User: The target is a tautomerase family protein from unclassified Shimia.
Target sequence: MPLYMCNAVHGVISAHAKKRIAEDVTDIHCDVTGAPRAFVHAFFFEDAPQLAIDGKAVFLFASIREGHNEAQKAALVSRITASIHAHVGIDMSQIVMDITDVPASWVMEGGEILPEPGEEGDWIKRRYPVGV
Starting nanobody: QVQLQESGGGSVQAGGSLTLSCAASGYTDLALLLGWFRQAPGKENEGVAAIGRYSGSTTYADSVKGRFTISRDNAKDTVYLRMNSLKPEDTAIYYCASLNFSLAELELHWYWGQGTQVTVSS

The predicted pose of the binder on its target:
């Protein structure tokens, strides 16, 4: 975790754009938060009934660990929605993004509970020791 | 399972007001969005308003913007739709809905209430 769940109107996001957005989401999240790339998961869905609200084409939901400050959250929203705008070519007003905080203790990766934000480096070293 | 129970529907004169409520309960996956959809006779289901589970961010259909307000009481797990300046074209069955992400299936799922009738007469 984090989880990025992009729900879009069918055909709005090309397969090429999905790949570029997933790369950007990973890069942006890691740059803003310091999280390892292996934590970042991006999913793309197409579901017409949920997007029948006028003028909206993309709903992006992010589930991230608690402990990030408001500046980090603002940077995630600003930079990720800009990536969607650039790669898809839809207006910013058609993109909705929402962030949900989840306690790190509720999340497991590879059978271990995730570290708090900022403790990732030590957690990775314990899990994947070098020269054993 | 998420269970959604609507209340507050009924009949009202044009220009009147109603408030719909939706109580959410039950075991849930990752809840992302709560919202209201409506279906008028002979029309397709349309989204009316949605509110982000955590952020409280709101999105409205153009046809209801400025007249309807979605809000949430986190302590009660309840979502409200306050409908002001009602018009005959607002006559529909109103459904509460929750968008969830299933970690077990890696899929988005909508859960739907039973619906509540709103009738606006001239």
């Amino acid at each position: 975790m984090p989880l990025y769940m992009c729900n879009a109107v069918h055909g709005v996001i090309s397969a090429h754009a999905k790949k570029r957005i997933a790369e950007d989401v990973t890069d942006i999240h890691c740059d803003v938060t310091g999280a390892p790339r292996a934590f970042v998961h991006a999913f793309f869905f197409e579901d017409a009934p949920q997007l029948a609200i006028d003028g909206k084409a993309v709903f992006l939901f992010a589930s991230i660990r608690e402990g990030h400050n408001e500046a980090q959250k603002a940077a995630l929203v600003s930079r990720i929605t800009a990536s969607i705008h650039a790669h898809v070519g839809i207006d910013m007003s058609q993109i909705v993004m929402d962030i949900t905080d989840v306690p790190a203790s509720w999340v497991m990766e590879g059978g271990e509970i995730l570290p708090e934000p900022g403790e990732e480096g030590d957690w990775i070293k314990r899990r994947y020791p070098v020269g054993v | 399972q998420v269970q959604l129970q609507e209340s507050g529907g009924g009949s009202v004169q044009a220009g009147g007001s109603l408030t719909l409520s939706c109580a959410a309960s039950g075991y849930t996956d990752l809840a992302l969005l709560l919202g209201w959809f409506r279906q008028a006779p002979g029309k397709e289901n349309e989204g009316v308003a949605a509110i982000g589970r955590y952020s409280g961010s709101t999105t409205y259909a153009d046809s209801v913007k400025g007249r309807f307000t979605i809000s949430r009481d986190n302590a009660k797990d309840t979502v409200y739709l306050r409908m002001n300046s009602l018009k005959p074209e607002d006559t529909a069955i109103y459904y509460c809905a929750s968008l969830n992400f299933s970690l077990a299936e890696l899929e988005l799922h909508w859960y739907w209430g039973q619906g509540t009738q709103v009738t606006v007469s001239s």

Reply: Nothing here is measured in a lab: the structures are computed, and each effect is judged from the predicted interface.

User: What does A50Y do in the binder's CDR2?

Reply: A50Y is predicted to boost binding. Alanine only grazes target I53, whereas tyrosine lies against L51, I53 and F59, probably covering a hydrophobic patch that was left open. This candidate becomes the incumbent.

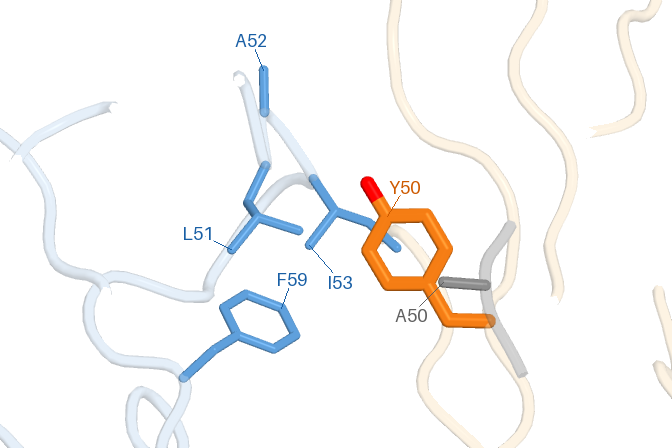
A50Y is shown with the old side chain gray, the new one orange, and target L51, I53 and F59 blue. Dashes in these pictures mark polar contacts in a single prediction; the text counts only contacts that most of the models share.

User: And G52K, in the same loop?

Reply: G52K sharply diminishes predicted binding. Glycine sits just within reach of target D98, but the lysine candidate cannot be placed reliably, so no contacts explain the loss.

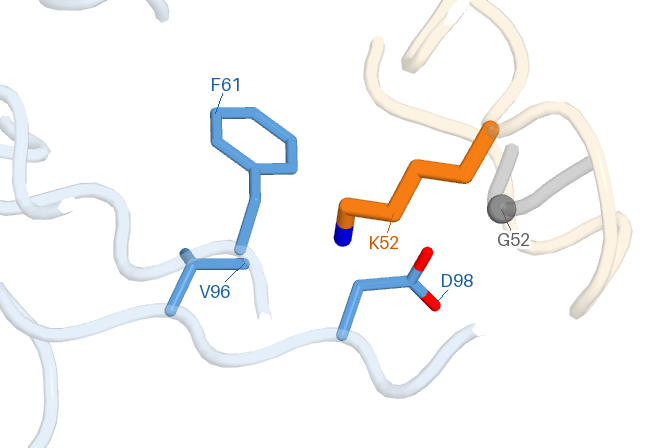
G52K appears beside target F61, V96 and D98.

User: What about W110Q in CDR3?

Reply: Binding is predicted to diminish. Tryptophan rests on target P49 and L51, while glutamine meets P49 and Q50, suggesting that hydrophobic cover of L51 matters. Binder D62 also loses contact with target D54.

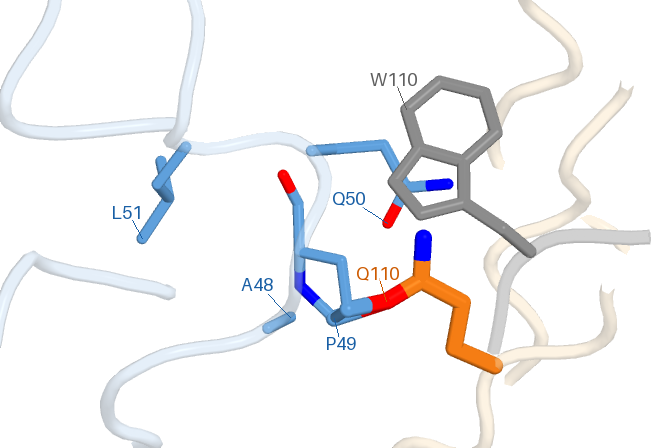
W110Q is drawn with target A48, P49, Q50 and L51.

User: How does Y50A+Y54W+L106V fare?

Reply: It is predicted to diminish binding. Binder position 54 still meets target T100, position 106 still meets target F43, and binder W110 gains a hydrogen bond to the target's P49 backbone. Undoing the helpful Y50 is the likely cost, though this candidate does not separate the mutations.

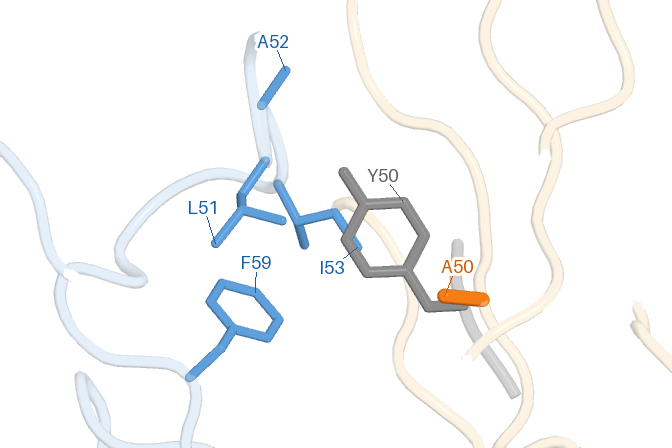
Y50A is shown near target L51, I53 and F59.

User: What happens with L99I in CDR3?

Reply: Predicted binding diminishes. Leucine sits against target F61, which isoleucine hardly reaches. The two are similarly hydrophobic, so branching closer to the backbone probably spoils the fit.

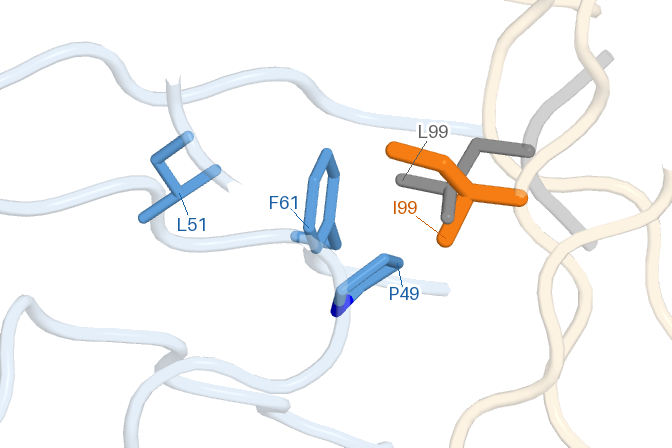
L99I appears with target P49, L51 and F61.

User: And L33F+L99H+L103S?

Reply: Together they are expected to diminish binding greatly. In the incumbent, L33 in CDR1 and L99 both contact target F61, while L103 in CDR3 brushes target L3. The candidate yields no trustworthy arrangement. Disturbed packing around F61 is plausible, but no single mutation can be blamed.

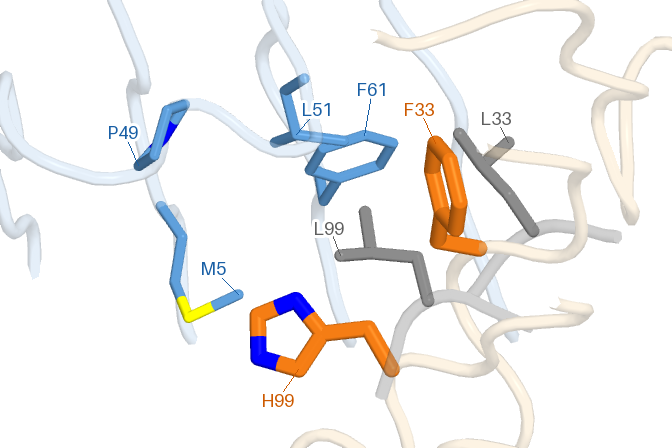
L33F and L99H are drawn with target M5, L51 and F61.

User: What does Y50R do?

Reply: Y50R is predicted to diminish binding. Arginine keeps the contacts with target I53 and F59 and forms a salt bridge with D98, but leaves L51. The charge pair apparently cannot replace the ring's fit on this patch.

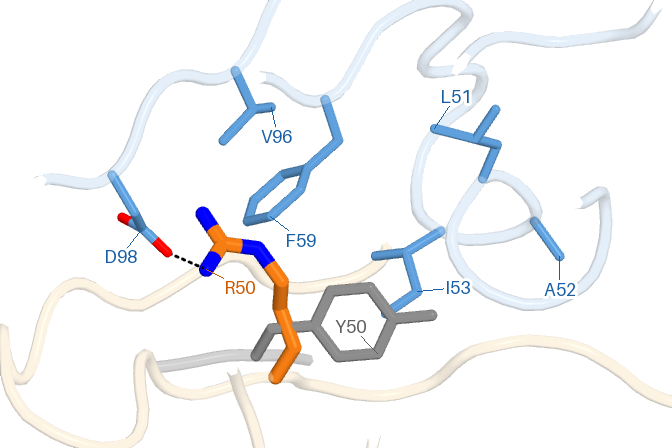
Y50R is shown among target L51, I53, F59 and D98.

User: How about L32F in CDR1?

Reply: It should diminish binding substantially, according to the prediction. Leucine contacts target M5 and F61. Phenylalanine keeps both and adds A62, S63 and T100, while binder L108 gains contact with target F61. These contacts do not explain the loss, though the larger ring may strain the fit.

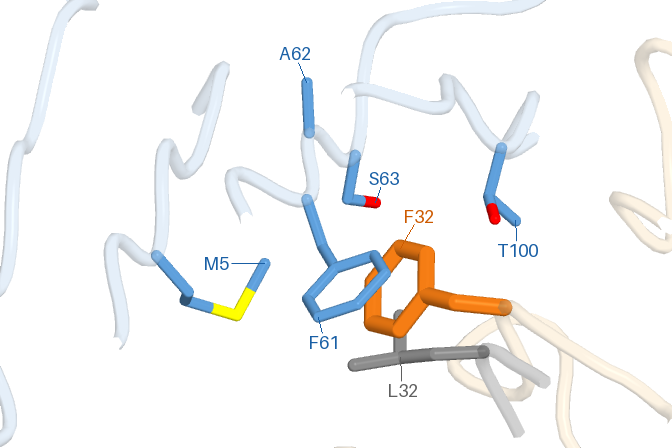
L32F appears beside target M5, F61, A62, S63 and T100.

User: And L108Y in CDR3?

Reply: This mutation diminishes modelled binding. Leucine lies against target N7, F45 and A48. Tyrosine trades A48 for F61 and adds a hydrogen bond to N7. However, binder L32 loses target M5, and binder Y50 and W110 lose target L51, so accommodating the ring may unsettle other contacts.

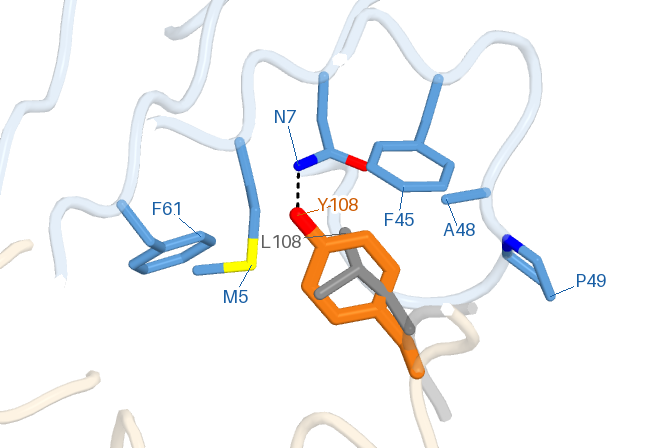
L108Y is drawn with target N7, F45, A48 and F61.

User: What about F101L, also in CDR3?

Reply: F101L is predicted to diminish binding sharply. Phenylalanine spans target L3, M5 and F45 on the strands, whereas leucine retains only M5. Hydrophobicity alone seems insufficient without the ring's reach and flat face.

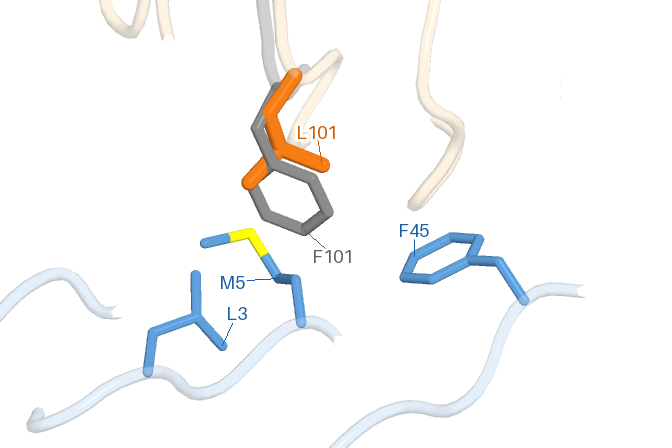
F101L is shown against target L3, M5 and F45.

User: How does L30S+L32Q+Y50W do?

Reply: Predicted binding is greatly diminished. In the incumbent, L30 skims target M5, S63, T100 and V102, binder L32 meets target M5 and F61, and binder Y50 covers the target's L51 patch. The candidate's placement is too uncertain to read contacts from. A more polar CDR1, extra bulk at position 50, or both could be responsible.

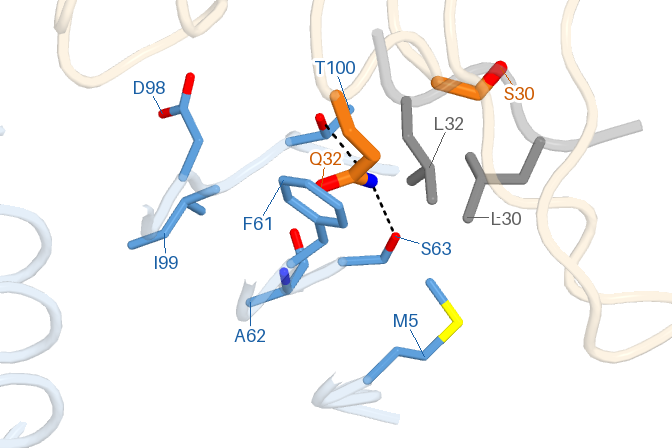
L32Q and L30S appear near target M5, F61, S63 and T100.

User: And L32Q+L99W+L108M?

Reply: That combination is predicted to diminish binding. Binder Q32 keeps target F61 but loses M5, and binder M108 keeps only target F45. Binder W99 adds target N7 and L51 to its F61 contact. Elsewhere, binder Y50 leaves target F59, and target D54 swaps contact with binder D62 for a salt bridge with binder K65. The lost packing may outweigh the gains.

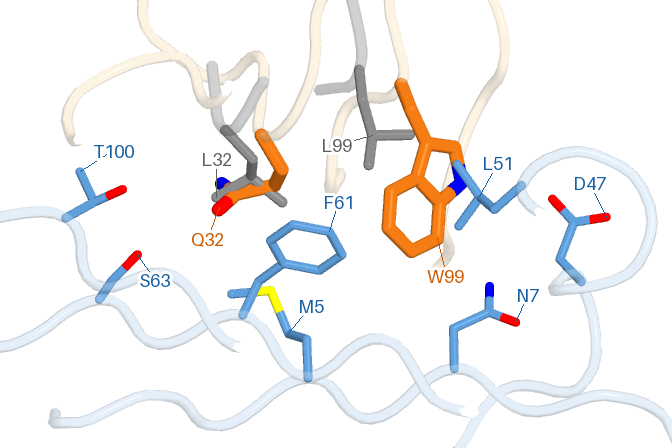
L99W and L32Q are drawn with target M5, N7, L51 and F61.

User: What does F101A do?

Reply: Binding is expected to diminish steeply. Alanine loses target L3 and F45 and scarcely reaches M5. As with leucine, the likely cause is removing the ring from this hydrophobic surface.

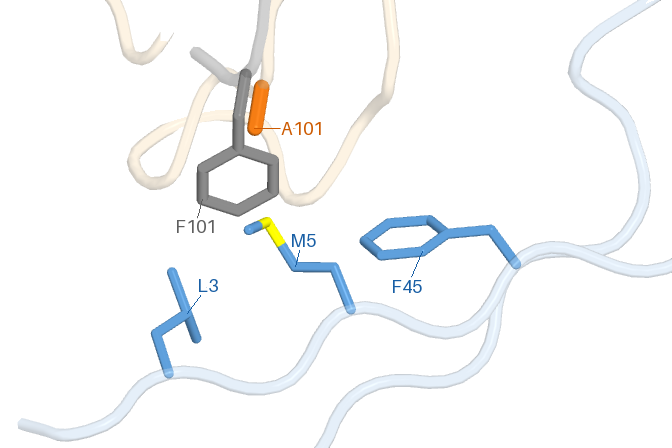
F101A is shown beside target L3, M5 and F45.

User: What about S55N+T59W+L106M?

Reply: These mutations diminish predicted binding. Binder N55 keeps the hydrogen bond to target D98 and adds one to the I99 backbone. Binder position 59 moves from target I53 and K56 to V96 and D98, while binder M106 stays on target F43. Binder L30 gains target M5, and binder D62 loses target D54. The shift at position 59 may be costly, but its effect is not isolated. The incumbent still carries only A50Y.

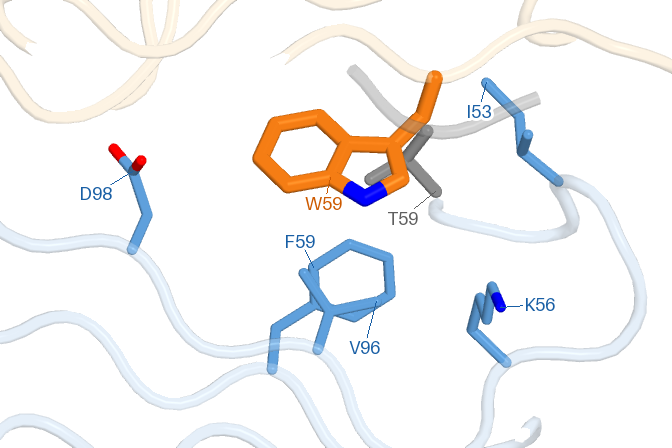
T59W appears with target I53, K56, V96 and D98.

User: How does G52L+Y54W+L103F fare?

Reply: It is predicted to boost binding greatly, and becomes the incumbent. Where glycine barely reached target D98, binder L52 rests on target V96 and D98. Binder W54 keeps tyrosine's contact with target T100, adds I99, and hydrogen bonds to T100 and, through its backbone, to D98. Binder F103 settles on target L3, which leucine only brushed.

Binder L30 also gains target M5, binder L33 gains target L51, and binder S55 adds a backbone hydrogen bond to target D98, while binder D62 loses its packing against target D54. CDR2 seems to sit more snugly along the target strand, but no mutation earns the credit alone, and Y54W also appears in a losing candidate. Since leucine fits at position 52, lysine's trouble may be its charge or length.

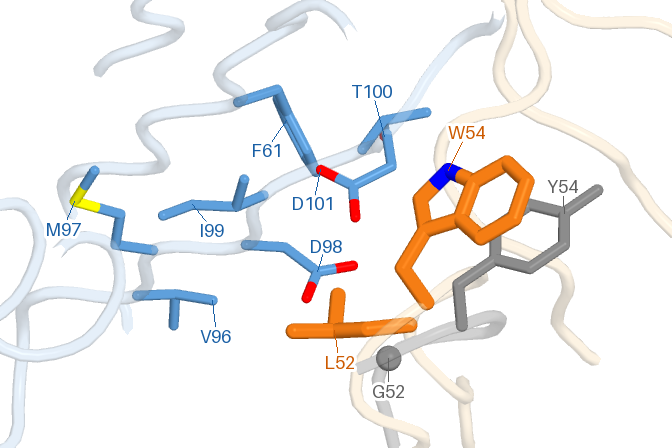
Y54W and G52L are drawn along target V96, D98, I99 and T100.

User: Which design is best overall?

Reply: A50Y+G52L+Y54W+L103F, which is predicted to boost binding greatly over the start and has a confidently modelled interface.
Its sequence: QVQLQESGGGSVQAGGSLTLSCAASGYTDLALLLGWFRQAPGKENEGVAYILRWSGSTTYADSVKGRFTISRDNAKDTVYLRMNSLKPEDTAIYYCASLNFSFAELELHWYWGQGTQVTVSS

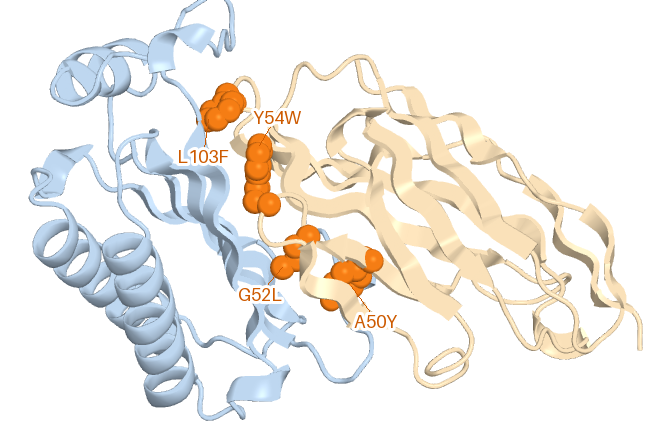
The whole complex shows the target in pale blue and the binder in pale orange, with side chains changed from the start as orange spheres.

User: What does this target want from a binder?

Reply: The predictions favor closely fitted hydrophobic side chains. Single mutations support phenylalanine at binder position 101 over target L3, M5 and F45, tyrosine at 50 against target L51 and I53, and tryptophan at 110 beside target L51. They also favor leucines at binder positions 32 and 99 around target F61, and at 108 against target N7 and F45.

As a group, binder L52, W54 and F103 are favored, with CDR2 combining packing and hydrogen bonds along target V96 to T100, and F103 covering target L3.

The predictions argue against shrinking binder F101, putting aromatic rings at 32 or 108, using isoleucine at 99 or glutamine at 110, and placing long, positively charged side chains at 50 or 52. An added hydrogen bond or salt bridge does not appear to pay when existing packing is lost.